# A nanobody against ribosomal protein uL24

The target is bacterial uL24, a protein of the large ribosomal subunit. Its site is a set of β-strands and adjoining loops, where hydrophobic side chains lie among glutamates and lysines.

Target sequence: MNTLHIKTGDNVQIMSGKDKGKQGKVLEVSPKEKKVIVEGRNLVTKHVKPRRQGEQGGLVKAEAPIYACKVMPVCPKCNKPTRVGHKVEGDKKVRVCKHCGAEL

Starting nanobody: EVQLVESGGGLVQPGGSLRLSCAASGFTSSRPYESWVRQAPGKGLEWIGRIYKYGSPLYNPSLKSLVTISRDNSKNTLYLQMNSLRAEDTATYYCATERYEGLELLVLYWGQGTTVTVSS

Co-folded model of the target and the binder:
């Protein structure tokens, strides 16, 4: 089973490519493909199917997937992009910021 | 079952402003993304913009200066504010919900539409 260090709802920073340095919320995660969808980033034009059969469709902007290794979560406490650390709280393992130790 | 009902359309003079509403009901899980789309007579669909579940809007660049999308979560209502309307803005305006299925963006539900006519 594939797991990713990035979860839906995380704020992340893009670490490479044309959106480098920009941030956004994670909308979707695909552990199998090791990709994420980040709100407002990696925008492409996609064709929307028509509302009803026989009507014309249209074009919209939508996010294309980004490899998870190209983003870093942004710590909600110190507001810096961070690698993911872990600590055990009771019976579960939680993600933590490697700068300040805050739970991610 | 999700229902989307648009309102606020009508006849408006060129240069005028209009605010459309989309009342939403029936959500049973996490809130999907909400969008405005329009269709002028004889034309294809033109996407106006999307508001994400965390509240940020994304606009069609060609319409960005003319429109504002907002949402009132306490009333489950999506709004489209349109300013400086022109005859070419005459269309039926729809609200819709969108969701990613895996990594593909899909439209789940459409409203019935509200008609805006911009004419002297």
């Amino acid at each position: 089973m594939n797991t990713l260090h990035i979860k839906t709802g995380d704020n992340v920073q893009i670490m490479s490519g044309k959106d480098k340095g920009k941030q956004g919320k994670v909308l979707e995660v695909s552990p199998k493909e090791k990709k994420v969808i980040v709100e407002g980033r990696n925008l492409v034009t996609k064709h929307v199917k028509p509302r009803r059969q026989g009507e014309q469709g249209g074009l919209v902007k939508a996010e294309a997937p980004i490899y998870a290794c190209k983003v870093m979560p942004v710590c909600p406490k110190c507001n810096k992009p961070t690698r993911v650390g872990h600590k055990v709280e009771g019976d579960k393992k939680v993600r933590v910021c490697k700068h300040c130790g805050a739970e991610l | 079952e999700v229902q989307l009902v648009e309102s606020g359309g009508g006849l408006v003079q060129p240069g005028g402003s209009l605010r459309l509403s989309c009342a939403a009901s029936g959500f049973t899980s996490s809130r999907p993304y909400e969008s405005w789309v329009r269709q002028a007579p004889g034309k294809g669909l033109e996407w106006i913009g999307r508001i994400y579940k965390y509240g940020s809007p994304l606009y069609n660049p060609s319409l960005k200066s003319l429109v504002t999308i907002s949402r009132d979560n306490s009333k489950n209502t999506l709004y489209l504010q349109m300013n400086s309307l022109r005859a070419e803005d005459t269309a039926t305006y729809y609200c819709a919900t969108e969701r990613y299925e895996g990594l593909e963006l899909l439209v789940l539900y459409w409203g019935q539409g509200t008609t805006v006519t911009v004419s002297s």

Numbering is sequential along each chain and follows no antibody scheme. All mutations are in the binder. The structures are computed, and each effect on binding is judged from a model's assessment of the interface, without measurement.

At the start, the binder's CDR2 loop lies over target Leu27, Glu39 and Glu63, while CDR3 covers the area around target Ile37. The framework also takes part, with Trp47 against target Val60 and Lys61, and Tyr94 and Trp110 against target Arg51.

## Step 1. Gly102Ile

Gly102Ile, in CDR3, comes out behind the starting design in the prediction. The glycine only grazes target Glu28, and the variant cannot be placed reliably. A bulky, β-branched side chain may suit this part of the loop poorly.

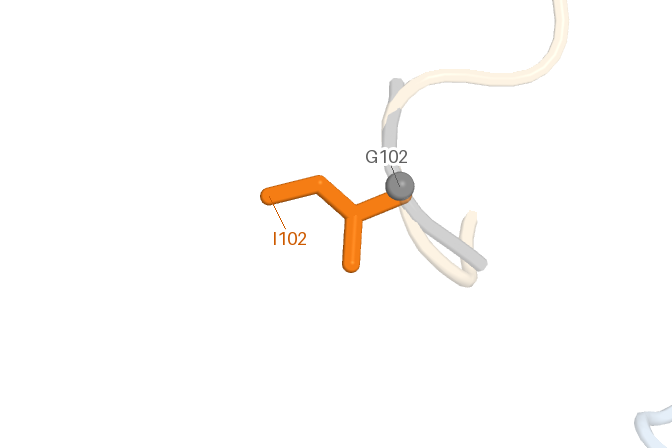
Gly102Ile overlaid on the earlier pose, with the old side chain gray, the new one orange, and no target residue (blue in other close-ups) near enough to draw. Only one of the repeated predictions is pictured each time, with dashes for its possible hydrogen bonds; the text goes by what most predictions agree on, which may be fewer bonds.

## Step 2. Tyr52Ser

Tyr52Ser, in CDR2, is predicted to be harmless but no improvement, so the tyrosine stays. Its ring rests against target Leu27, Glu39 and Glu63, with a hydrogen bond to Glu63. Serine bonds to Glu39 instead, while binder Gly44, Leu45 and Tyr100 lose hydrogen bonds involving backbone atoms. A hydroxyl that reaches either glutamate may be enough here.

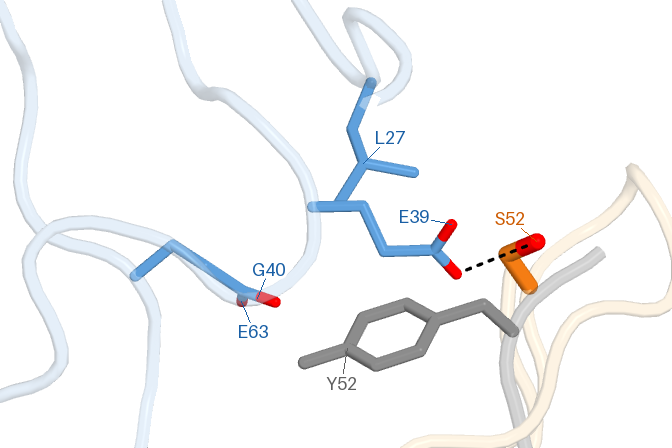
Tyr52Ser beside target Leu27, Glu39, Gly40 and Glu63.

## Step 3. Arg50Asn

The CDR2 mutation Arg50Asn gives a poorer predicted binder and is dropped. Arginine hydrogen-bonds to the backbone of target Lys61. Asparagine is probably too short to do the same, and it removes a positive charge near target Glu63, though its own placement is uncertain.

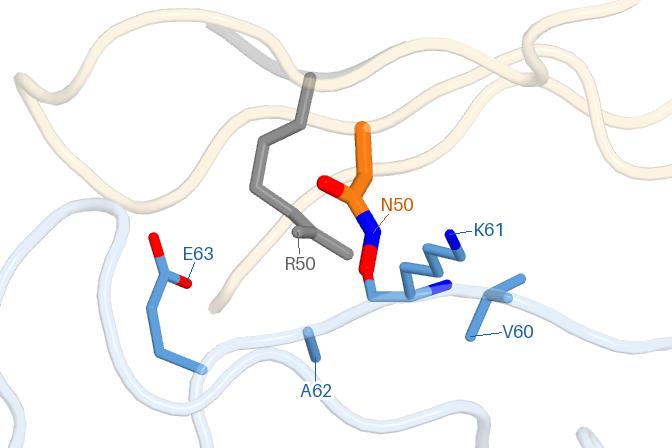
Arg50Asn beside target Val60, Lys61, Ala62 and Glu63.

## Step 4. Tyr33Phe + Leu105Trp

Together, Tyr33Phe + Leu105Trp are predicted to destabilize the complex. In the running best, CDR1 Tyr33 touches target Leu27 and CDR3 Leu105 sits against target Ala62. The variant has no dependable binding geometry, so crowding by the indole cannot be distinguished from loss of the tyrosine hydroxyl.

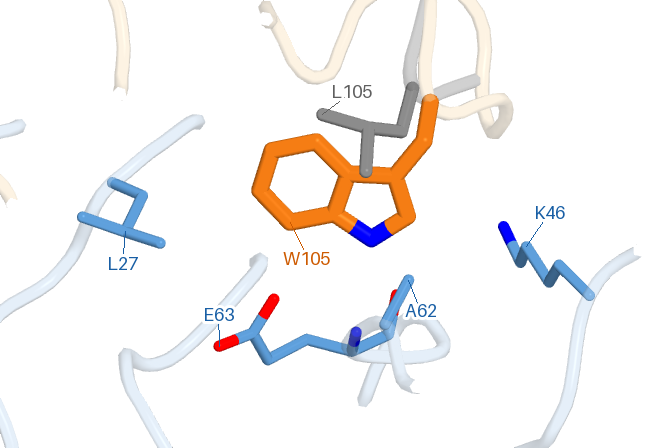
Leu105Trp overlaid on the earlier pose, with target Leu27, Lys46, Ala62 and Glu63.

## Step 5. Val107Met

Val107Met, in CDR3, is predicted to be helpful, and the variant becomes the running best. Valine scarcely reaches target Val48, whereas methionine packs against it. The longer, flexible side chain probably closes a gap between nonpolar surfaces.

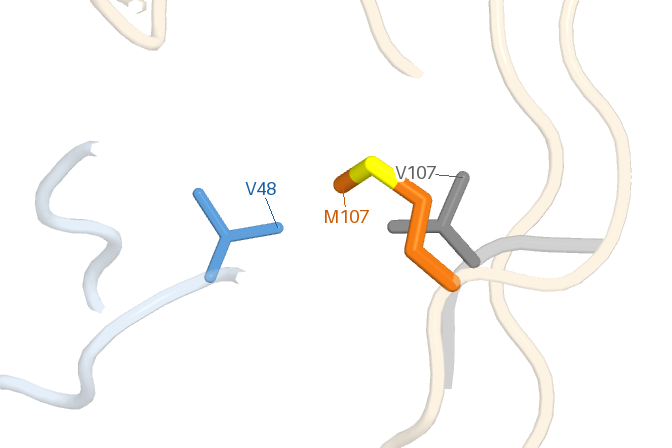
Val107Met beside target Val48.

## Step 6. Tyr33His + Tyr52Trp

With Tyr33His + Tyr52Trp, the nanobody is expected to be a much weaker binder. Both tyrosines contact target Leu27, and Tyr52 also bonds to target Glu63. A more polar ring and a larger one may disturb this shared patch, but the model leaves their contacts unresolved.

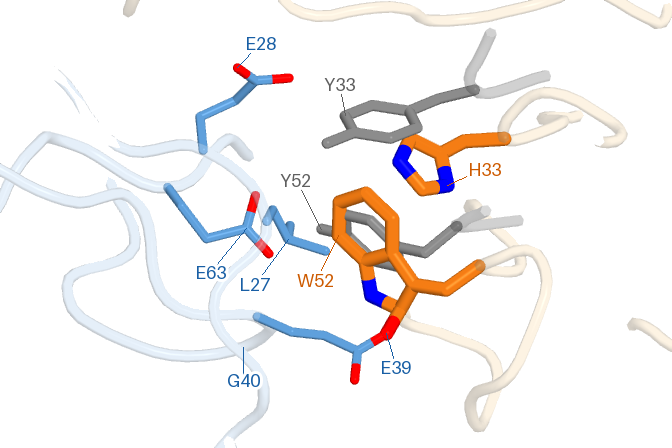
Tyr33His and Tyr52Trp near target Leu27, Glu28, Glu39 and Glu63.

## Step 7. Tyr33Met + Tyr54Glu

Tyr33Met + Tyr54Glu comes out ahead in the prediction, and both mutations are carried forward. The tyrosines lie against target Leu27, with Tyr54 of CDR2 also meeting target Lys25. Their replacements only brush the target, Met33 at Leu27 and Glu54 at Lys25. Binder Leu45 also loses its hold on target Gly57, and binder Ser56 its bond to target Glu39. A carboxylate near a lysine may be favorable, but these sparser contacts do not explain the gain.

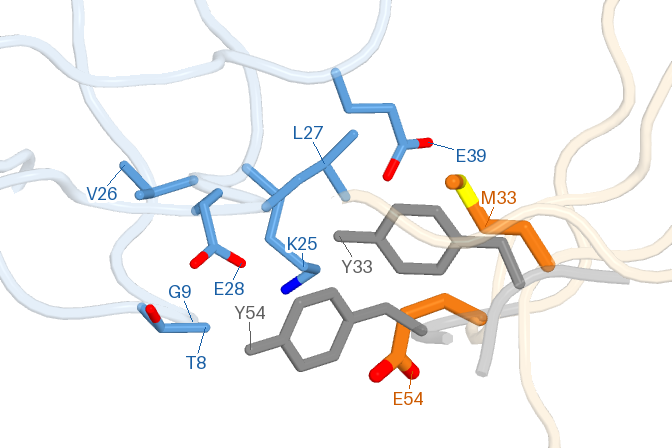
Tyr33Met and Tyr54Glu near target Lys25, Leu27, Glu28 and Glu39.

## Step 8. Tyr52Arg + Ser56Thr + Gly102Asn + Met107Val

Tyr52Arg + Ser56Thr + Gly102Asn + Met107Val is predicted to be very harmful. It removes the Tyr52 hydroxyl that bonds to target Glu63 and the methionine that reaches target Val48. Binder Ser56 and Gly102 have only marginal contacts to lose. No trustworthy pose emerges, and no single mutation can be blamed.

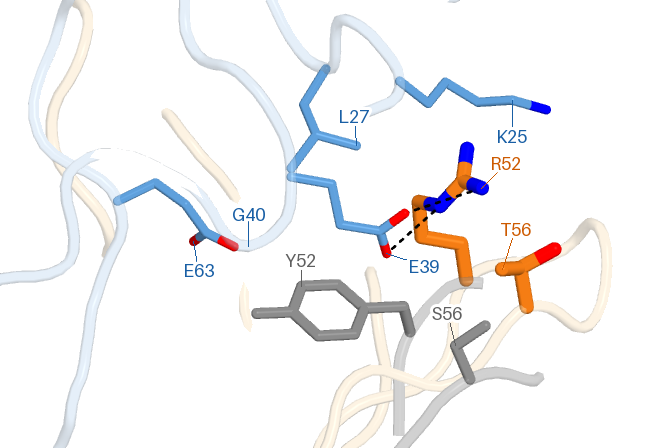
Tyr52Arg and Ser56Thr near target Lys25, Leu27, Glu39 and Glu63.

## Step 9. Tyr52Ala + Leu103Ile + Glu104Asp + Tyr109Trp

A far poorer predicted binder results from Tyr52Ala + Leu103Ile + Glu104Asp + Tyr109Trp. In CDR3, Leu103 nestles among target Ser30, Glu33, Lys35, Ile37 and Pro65, while Glu104 skims target Lys46 and Tyr109 makes no lasting contact. Altered branching at 103 and the loss of ring and hydroxyl at 52 are plausible causes, although the variant's position is unclear.

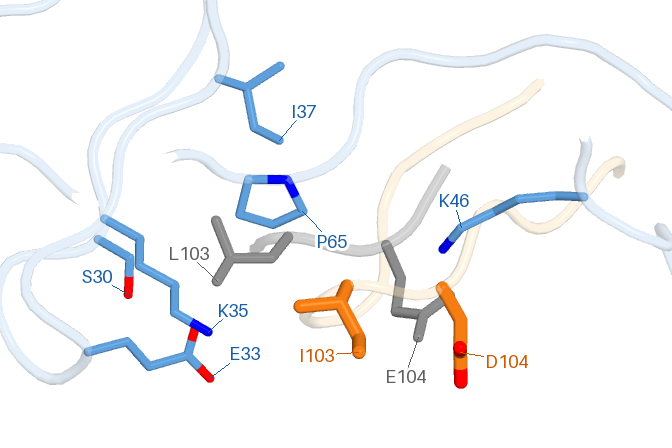
Leu103Ile and Glu104Asp with target Ser30, Glu33, Lys35, Ile37, Lys46 and Pro65.

## Step 10. Pro32Thr + Glu34Met + Lys53Thr + Pro57Thr

Pro32Thr + Glu34Met + Lys53Thr + Pro57Thr, spanning CDR1 and CDR2, is predicted to stabilize the complex and gives the new running best. None of the old residues touches the target consistently. Of the new ones only Thr53 does, through a hydrogen bond to target Lys25, and removing the binder's lysine may also ease repulsion there.

Elsewhere, binder Leu45 returns to target Gly57, Ser56 regains its bond to target Glu39, and the Gly102 backbone bonds to target Glu28. The credit belongs to the mutations as a group.

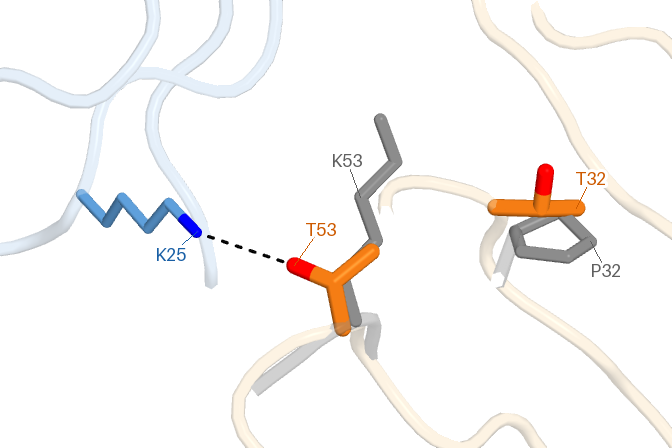
Lys53Thr and Pro32Thr, shown with target Lys25.

## Step 11. Glu101Pro

Glu101Pro, in CDR3, falls far behind in the prediction and is set aside. The glutamate makes only glancing contact with target Glu28, and the variant cannot be positioned with confidence. Proline restricts the backbone, with effects that depend on its surroundings, but the contacts do not explain so large a loss.

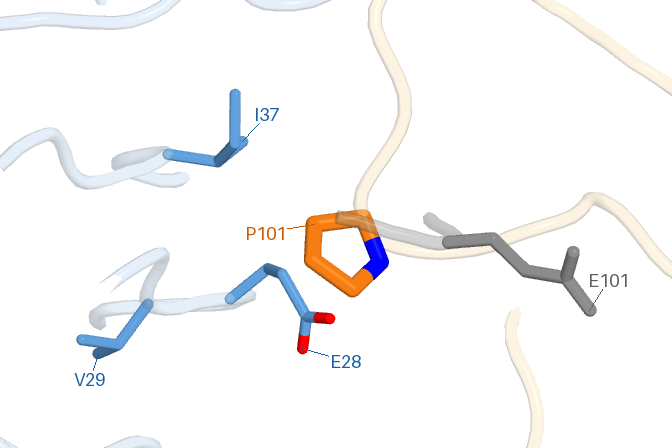
Glu101Pro overlaid on the earlier pose, with target Glu28, Val29 and Ile37.

## Step 12. Arg50Tyr + Tyr52His + Glu54Trp + Leu103Tyr

Arg50Tyr + Tyr52His + Glu54Trp + Leu103Tyr is predicted to destabilize the complex severely. In the running best, Arg50 forms a salt bridge with target Glu63, and Glu54 another with target Lys25. Aromatic replacements remove both charges, Tyr52 gives up its hydroxyl, and tyrosine may be too large for the Leu103 niche. With the new contacts undetermined, any of these could contribute.

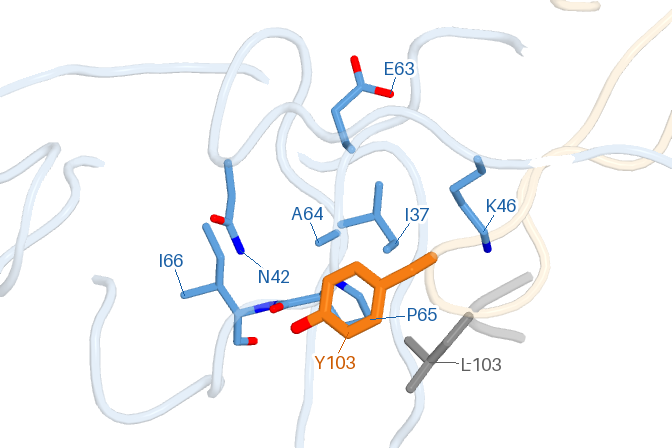
Leu103Tyr overlaid on the earlier pose, near target Ile37, Lys46, Glu63 and Pro65.

## Step 13. Tyr52Lys + Leu105Arg

The Tyr52Lys + Leu105Arg variant is expected to bind much more weakly. The old side chains cover target Leu27 and Ala62, respectively, and the new ones find no convincing arrangement. Despite the target glutamates nearby, burying charges against those nonpolar groups may cost too much.

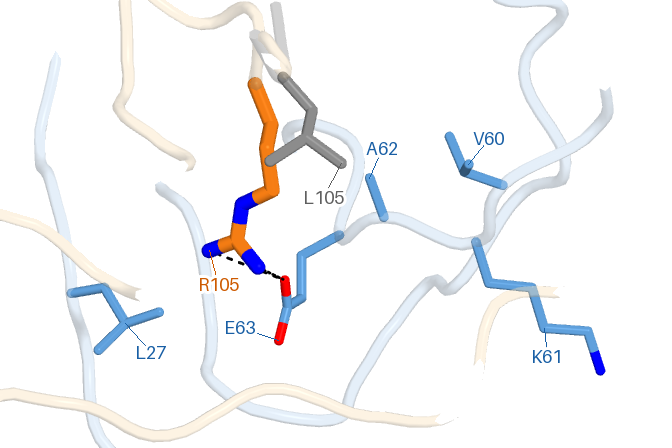
Leu105Arg near target Leu27, Val60, Ala62 and Glu63.

## Step 14. Glu54Asp + Tyr100Thr

Glu54Asp + Tyr100Thr is predicted to do substantial harm. Tyr100 of CDR3 lies against target Glu28 and Ile37 and hydrogen-bonds to both backbone and side chain of target Glu63. Threonine probably cannot span that distance, and aspartate may fall short of target Lys25. The modelled pose is too uncertain to confirm either idea.

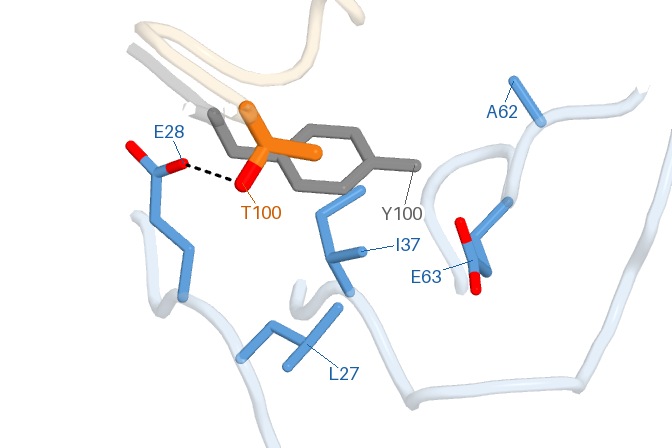
Tyr100Thr among target Leu27, Glu28, Ile37, Ala62 and Glu63.

## Step 15. Tyr52Asn + Leu58Asp

Tyr52Asn + Leu58Asp, both in CDR2, makes a much poorer predicted binder. Asn52 keeps contact with target Glu39 but not Leu27 or Glu63. Leu58 packs against target Leu43, which the charged aspartate hardly reaches. Binder Leu105 and Met107 also lose packing, and Ser56 its hydrogen bond. New contacts from Met33 to target Leu27 and from Thr53 to target Glu39 apparently cannot compensate.

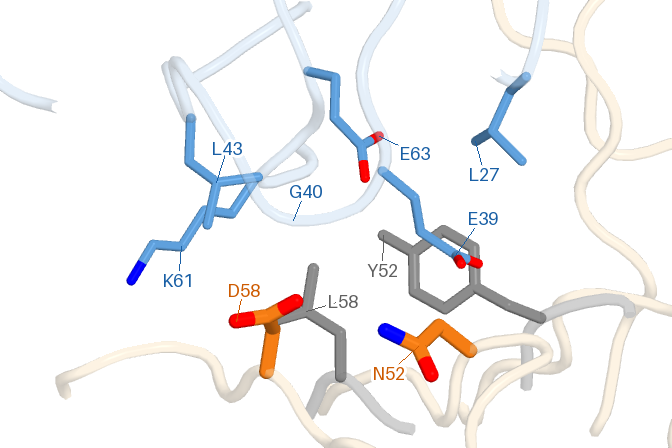
Tyr52Asn and Leu58Asp near target Leu27, Glu39, Leu43 and Glu63.

## Step 16. Gly102Asn

Gly102Asn comes out about level in the prediction, and the glycine is retained. Both residues bond to target Glu28 through their backbone, and the variant adds a similar bond from binder Leu103. Asparagine adopts glycine-like backbone angles more readily than isoleucine, which may explain the contrast with step 1.

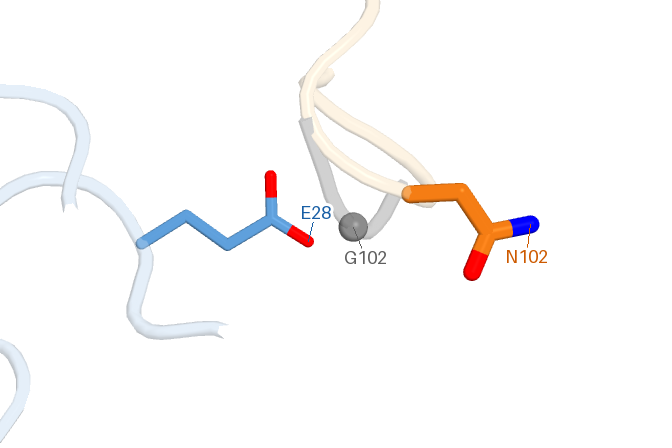
Gly102Asn beside target Glu28.

## Step 17. Tyr52Phe

Tyr52Phe is expected to give a weaker binder and is not kept. Without its hydroxyl, the ring loses the bond to target Glu63, leaves Leu27, and lies against target Glu39 and Gly40. Binder Glu54 loses its salt bridge, and Ser56 and Gly102 their hydrogen bonds, although Met33, Leu45 and Thr53 gain contacts. Since serine is tolerated in the starting design, the hydroxyl may matter more than the ring.

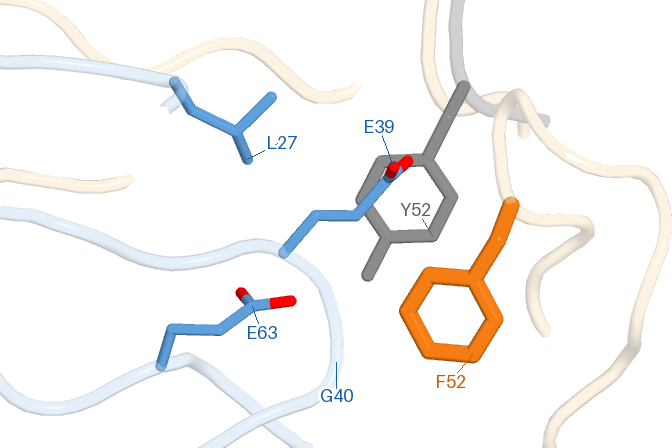
Tyr52Phe beside target Leu27, Glu39, Gly40 and Glu63.

## Step 18. Ser29Phe + Glu101Pro

Ser29Phe + Glu101Pro yields a better predicted binder, and both mutations are kept. Position 29, in CDR1, has no persistent target contact before or after, and Pro101 gives up a faint contact with target Glu28. Binder Met33 now packs against target Leu27, and Tyr100 against target Ala62 and Glu63, while Gly102 loses its bond to target Glu28.

Proline alone is predicted to be very harmful on the same running best (step 11), so Phe29 changes its effect. The pair may reshape the neighboring loops, but the contacts do not show how.

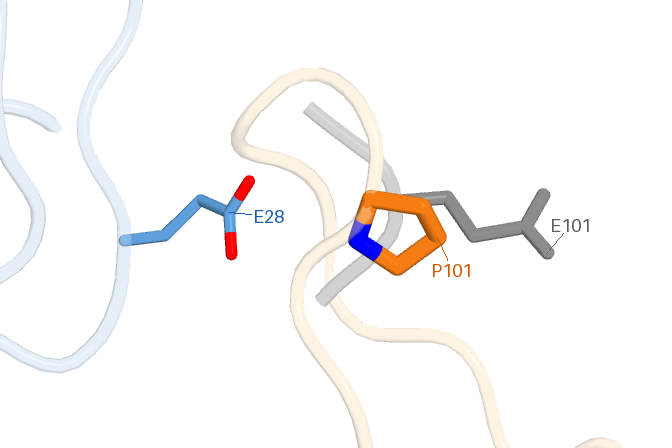
Glu101Pro, shown with target Glu28.

## The overall best design

The step 18 design is the overall best, far ahead of the start in the prediction and with a confidently modelled interface. It carries Ser29Phe + Pro32Thr + Tyr33Met + Glu34Met + Lys53Thr + Tyr54Glu + Pro57Thr + Glu101Pro + Val107Met.

Final sequence: EVQLVESGGGLVQPGGSLRLSCAASGFTFSRTMMSWVRQAPGKGLEWIGRIYTEGSTLYNPSLKSLVTISRDNSKNTLYLQMNSLRAEDTATYYCATERYPGLELLMLYWGQGTTVTVSS

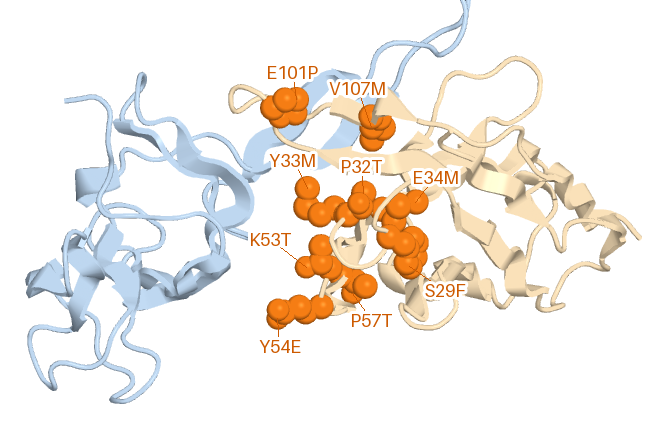
The final complex, with the target pale blue, the binder pale orange and side chains that differ from the start as orange spheres.

## What this target wants from a binder

The predictions favor a CDR2 whose polar groups match the target's charges. Binder Arg50 and the Tyr52 hydroxyl meet target Glu63, Ser56 meets target Glu39, and Thr53 and Glu54 meet target Lys25.

Around these, the favored design provides nonpolar packing. Binder Tyr100 and Leu103 cover target Ile37, Leu58 meets target Leu43, Leu105 meets target Ala62, and the long Met107 reaches target Val48. Framework aromatics cover target Val60 and Arg51, though no step tests them.

Single mutations argue against asparagine at binder position 50, phenylalanine at 52, isoleucine at 102, and proline at 101 without Phe29. Combined mutations suggest, less firmly, avoiding charges at 52, 58 and 105, a small residue at 100, and altered shapes at 103. The predictions also favor judging loop mutations in combination, since a residue with no regular target contact can reverse the effect of another.